The target, a GrpB family protein from the Terrabacteria group: MTADYLQQVTLGAIEQQPTIQLVAADPTWPAQFAVEQRKIKQALGATALRIEHVGSTSIADLSAKPIIDILLLVPDAADEAVYVPQLTKAGYILRIREPDWHHHRMFRGTTRPLHIHVFSEGCSEAQQMLQFRDWLRHDTADRQWYRATKAELAAKEWPTMQAYADAKGPVVTAIKAHATTYFDHYNG

The starting design, a 67-residue minibinder: MDEDFSDFLSEEEFDELYEKFSRLFPSKEMFERFYRIAYERGLVDPDNFFDYLKNVRESLHPINYSF

In the starting model, the binder's helices and loops lay across a helical target surface that included Trp145, Pro170 and Ala174. The binder's C-terminal segment reached toward target Glu98, His117 and Met129.

All structures and binding effects described here were computed, and none was measured. Each variant was compared with the parent, the best design up to that point, and swaps always refer to the binder.

## Variant 1

Combining p.Leu24Phe, p.Phe34Val and p.Asn64Tyr ranked far lower than the parent. Binder Leu24 and Phe34 had both rested against target Pro170, with Phe34 also meeting Trp145 and Val171, while binder Asn64 had hydrogen-bonded to the backbone of target Ala165. The variant could not be placed reliably, so no single swap could be blamed.

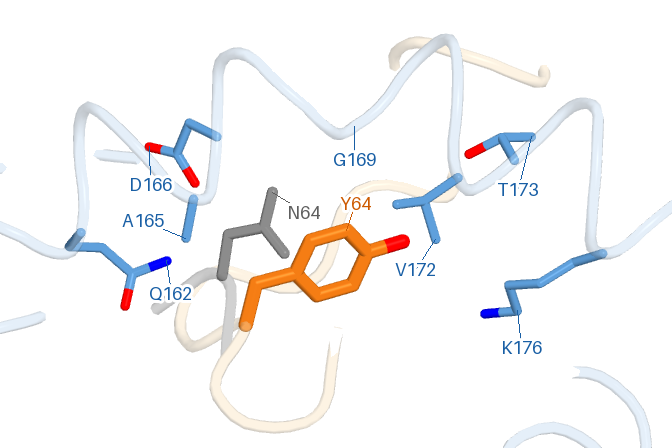
The p.Asn64Tyr swap near target Gln162, Ala165 and Asp166, with the old side chain gray, the new one orange and target residues blue. Only one of the repeated predictions is pictured each time, with dashes for its possible hydrogen bonds; the text goes by what most predictions agree on, which may be fewer bonds.

## Variant 2

With p.Phe67Gln, the ranking hardly moved. The binder's terminal phenylalanine had touched target Gly55, Asp69 and Met129, whereas glutamine hydrogen-bonded to target Lys65. A polar contact apparently could stand in for the ring here. The parent was retained.

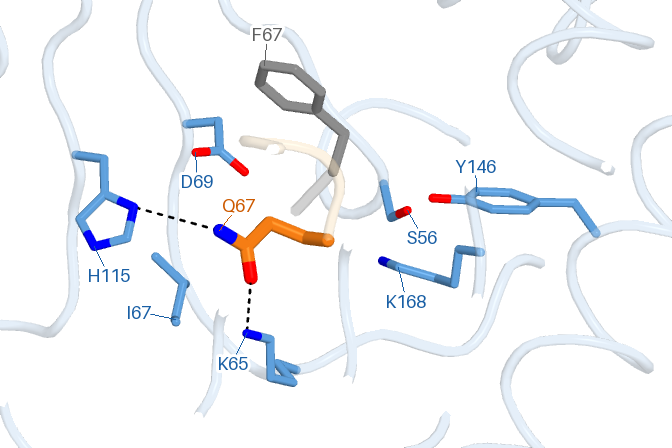
The p.Phe67Gln swap near target Ser56, Lys65 and Asp69.

## Variant 3

The pair p.Leu24Arg and p.His61Tyr scored far below the parent. Binder His61, in a loop, had hydrogen-bonded to target Glu98 and Trp101, and binder Leu24 had offered target Pro170 a nonpolar partner. Either change might have been costly, but no dependable model of the complex emerged to distinguish them.

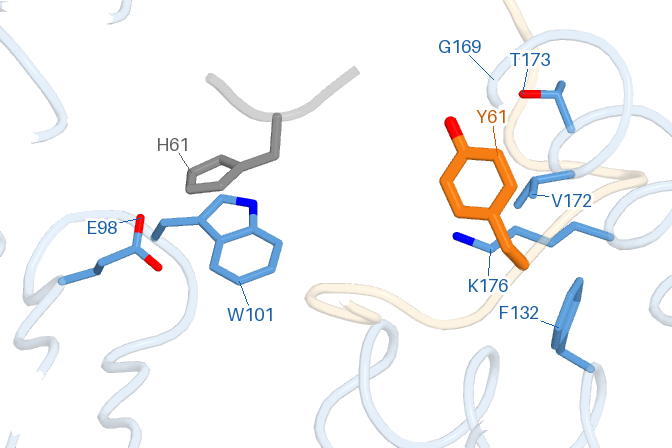
The p.His61Tyr swap, overlaid on the parent's pose, near target Glu98 and Trp101.

## Variant 4

On its own, p.Leu24Ala was expected to reduce affinity sharply. The binding arrangement became uncertain. A methyl group on the binder's first helix was probably too short to cover target Pro170 as leucine had.

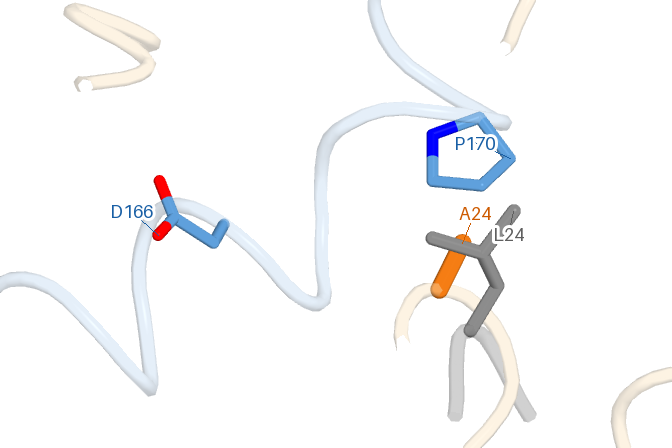
The p.Leu24Ala swap near target Asp166 and Pro170.

## Variant 5

Together, p.Ile37Thr and p.Tyr52Phe ranked higher and became the parent. Binder Thr37, in the second helix, kept isoleucine's contact with target Trp145. In the third helix, binder Tyr52 had hydrogen-bonded to the target backbone at Pro170 and Ala174, while phenylalanine lay against target Thr173 and Ala174. Binder Phe34 also gained target Ala174, and binder Leu43 gained target Trp145. Closer nonpolar packing may have outweighed the lost hydrogen bonding, although this variant did not separate the swaps.

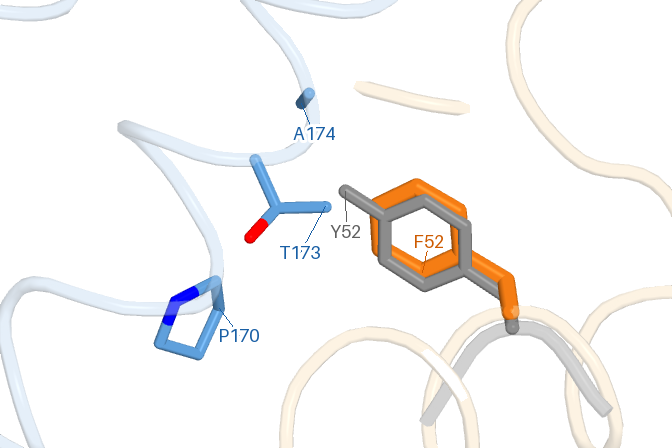
The p.Tyr52Phe swap near target Pro170, Thr173 and Ala174.

## Variant 6

A design carrying p.Phe34Val and p.Asn64Tyr was predicted to bind much more weakly. Binder Val34 only grazed target Trp145, Pro170 and Val171, which phenylalanine had covered. Binder Tyr64 extended asparagine's contact with target Ala165 to Met161 and Gln162, but the binder shifted and its Leu24 left target Pro170. Lost bulk at position 34 was a plausible cause, though not isolated here.

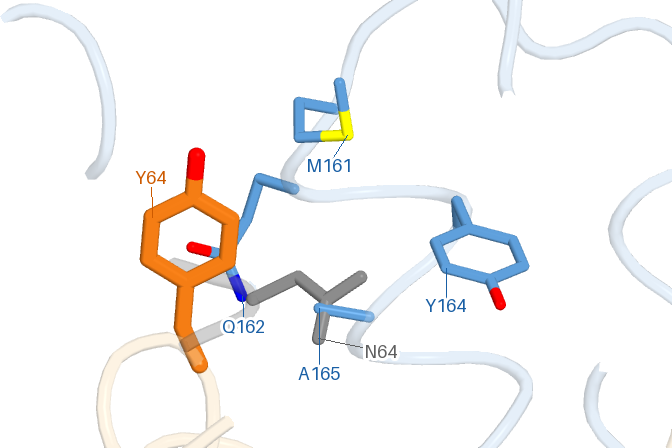
The p.Asn64Tyr swap near target Met161, Gln162 and Ala165.

## Variant 7

Introducing p.Met30Phe and p.Phe67Tyr left the design about level with the parent. Binder Phe30 added target Thr149 to methionine's partners, Glu152 and Leu153. Binder Tyr67 moved away from target Gly55 and Asp69 toward Phe132, Val172 and Lys176, and hydrogen-bonded to target Glu125. Losses elsewhere, including binder Leu24's hold on target Pro170, may have offset these gains. Neither swap was kept.

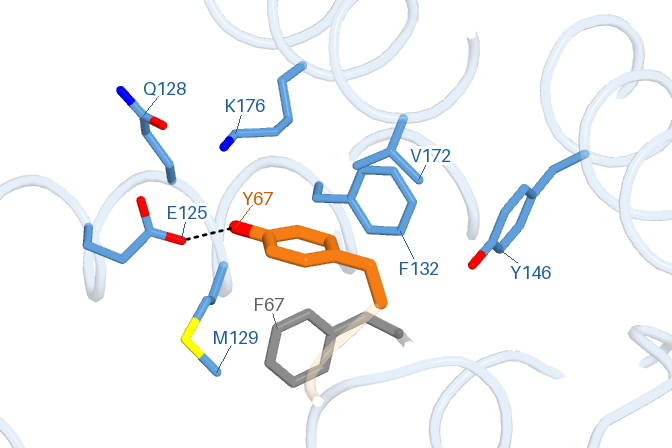
The p.Phe67Tyr swap near target Glu125, Phe132 and Val172.

## Variant 8

Alone, p.Phe67Tyr also ranked about the same as the parent, which stayed in place. The ring again lay among target Met129, Phe132 and Val172, now with hydrogen bonds to target Glu125 and Lys176. Meanwhile, binder Tyr65 lost target Glu98 and Trp101, suggesting that the tail had traded some contacts for others.

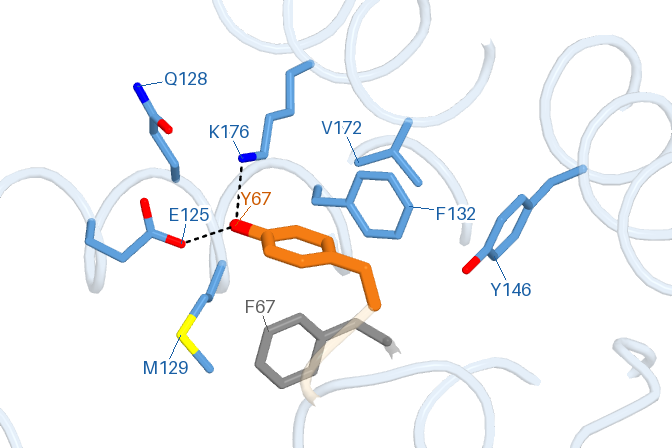
The p.Phe67Tyr swap near target Glu125, Met129 and Lys176.

## Variant 9

The combination of p.Leu24Phe, p.Leu60Ala and p.Phe67Tyr was superior by the score, and all were carried forward. Binder Phe24 met target Asp166 and Pro170, as leucine had in the parent, perhaps covering them more fully. Binder Ala60 gave up leucine's loop contact with target Asp166, and binder Tyr67 sat as in variant 8. Since tyrosine alone had been neutral, the gain probably involved position 24, position 60 or the swaps acting together.

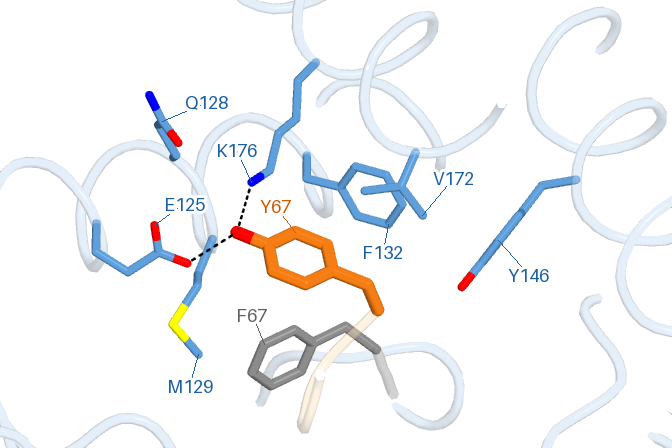
The p.Phe67Tyr swap near target Glu125, Phe132 and Lys176.

## Variant 10

The swap p.Tyr65Asp was expected to enhance affinity, and this variant became the parent. Tyrosine, in the binder's fourth helix, had leaned against target Met106 and His117. Aspartate instead formed a salt bridge with target Lys65, and its backbone hydrogen-bonded to target Lys168. A negative charge likely suited this lysine-bearing region better than a ring did. Binder Ile63 also picked up target His117.

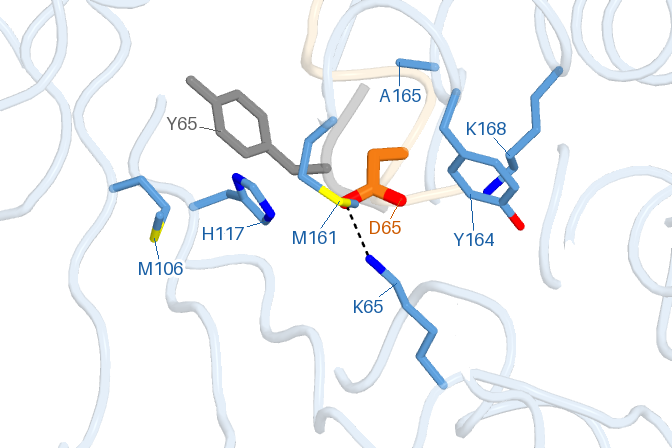
The p.Tyr65Asp swap near target Lys65, His117 and Lys168.

## Variant 11

With p.Phe24Leu, p.Arg33Phe and p.Tyr67Met, the design scored far below the parent. Binder Leu24 only skimmed target Pro170, where phenylalanine had made steady contact. Binder Phe33 could not reproduce arginine's salt bridge with target Glu152. Binder Met67 stayed against target Met129 and Phe132 but lacked tyrosine's hydrogen bond to target Glu125. Any of these losses could have contributed.

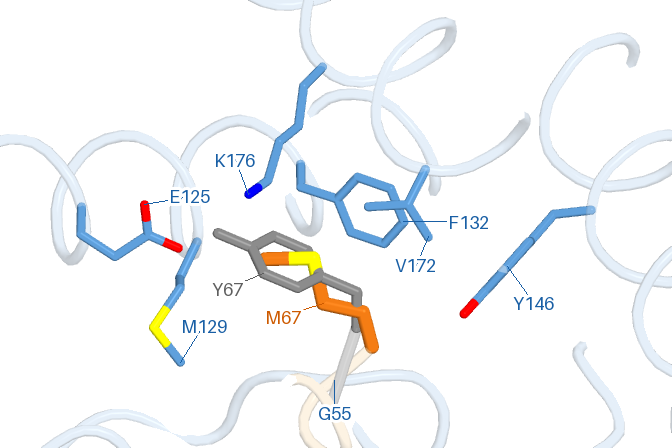
The p.Tyr67Met swap near target Glu125, Met129 and Phe132.

## Variant 12

The set p.Arg41Asn, p.Ala60Tyr and p.Tyr67Phe was inferior by the score. Short, neutral binder Asn41 lost arginine's salt bridges with target Asp139 and Asp142, and binder Phe67 lost the hydrogen bond to target Glu125. Binder Tyr60 reached much further than alanine, meeting target Asp166, Gly169 and Val172 and bonding to the Ala165 backbone. The lost charge pairing may have outweighed that added surface, but the swaps were not tested separately on this parent.

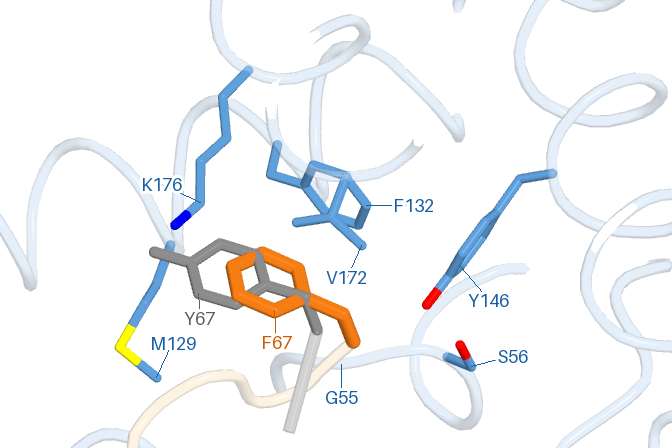
The p.Tyr67Phe swap near target Met129, Phe132 and Val172.

## Variant 13

Reverting with p.Phe52Tyr ranked far lower. The binder's hydroxyl regained hydrogen bonds to the target backbone at Pro170 and Ala174, but the ring's packing against target Thr173 and Ala174 disappeared. Binder Phe34 lost target Ala174 too. This mirrored variant 5 and suggested that the hydroxyl obstructed a close fit against the target helix.

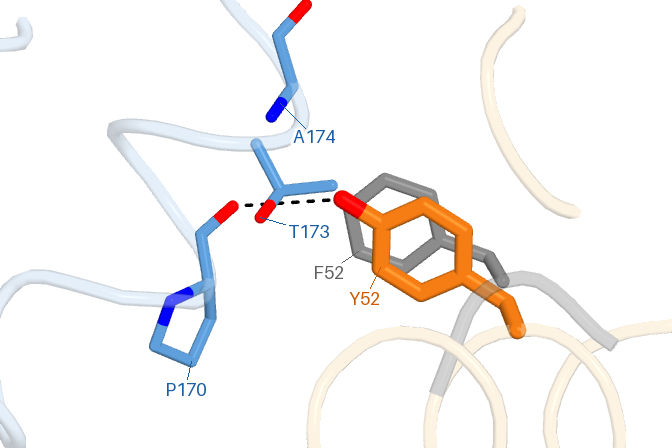
The p.Phe52Tyr swap near target Pro170, Thr173 and Ala174.

## Variant 14

Predicted binding was essentially unchanged by p.Ile63Asn, which was not adopted. Binder Asn63 kept isoleucine's contact with target Trp101 and exchanged target His117 for a hydrogen bond to target Glu125. This position seemed to accept either a nonpolar or a polar side chain.

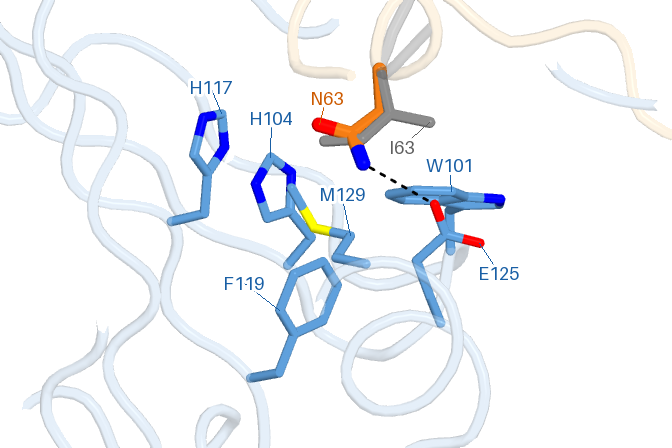
The p.Ile63Asn swap near target Trp101, His117 and Glu125.

## Variant 15

The p.Val56Gly variant was predicted to bind far more weakly. Binder Val56 had sat against target Pro170 and Thr173, and without it the complex could not be modelled with confidence. Glycine removed that nonpolar surface and may also have loosened the binder's third helix.

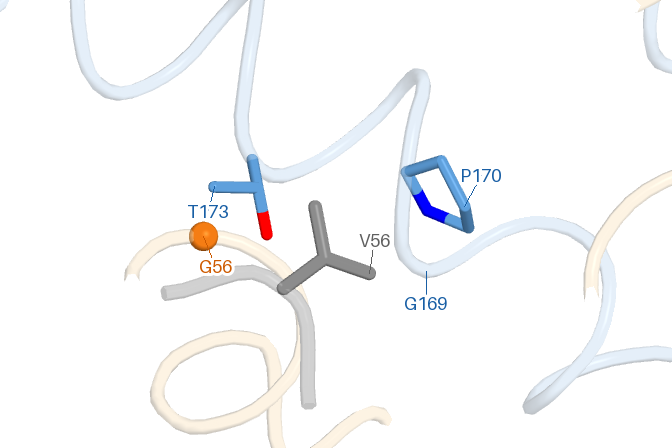
The p.Val56Gly swap near target Gly169, Pro170 and Thr173.

## Variant 16

By itself, p.Phe34Val scored far below the parent. Binder Phe34 had spanned target Trp145, Pro170 and Ala174, whereas valine scarcely reached that surface, and binder Phe24 also lost target Pro170. Being nonpolar was apparently not enough without the ring's size. This swap may also have contributed to the outcomes of variants 1 and 6.

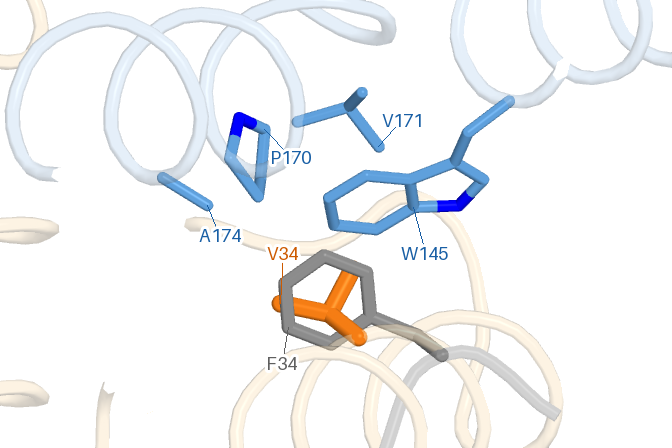
The p.Phe34Val swap near target Trp145, Pro170 and Ala174.

## The resulting design

The best design overall was variant 10: MDEDFSDFLSEEEFDELYEKFSRFFPSKEMFERFYRTAYERGLVDPDNFFDFLKNVRESAHPINDSY

It carried p.Leu24Phe, p.Ile37Thr, p.Tyr52Phe, p.Leu60Ala, p.Tyr65Asp and p.Phe67Tyr. It ranked far higher than the start, with a confidently predicted interface.

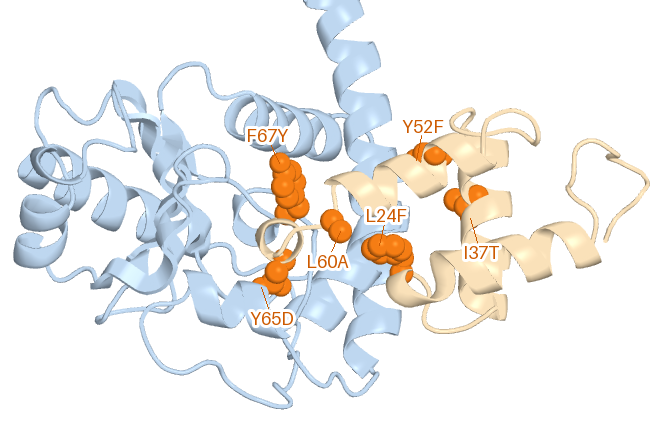
The whole final complex, with the target pale blue, the binder pale orange and side chains that differ from the start as orange spheres.

The predictions favored nonpolar coverage of target Trp145, Pro170, Thr173 and Ala174. In the binder, that meant phenylalanine at 34 and 52, valine at 56, and a large nonpolar side chain at 24. Shrinking positions 24, 34 or 56 was heavily penalized, as was adding a hydroxyl at 52.

Around that core, the predictions favored complementary charges, most clearly binder Asp65 opposite target Lys65. Binder Arg33 paired with target Glu152, and binder Arg41 with target Asp139 and Asp142. Both looked worth keeping, although each was replaced only alongside other swaps. Binder positions 63 and 67 tolerated different chemistries, and new hydrogen bonds there did not by themselves raise the ranking. Above all, the predictions favored keeping the close nonpolar fit around target Pro170.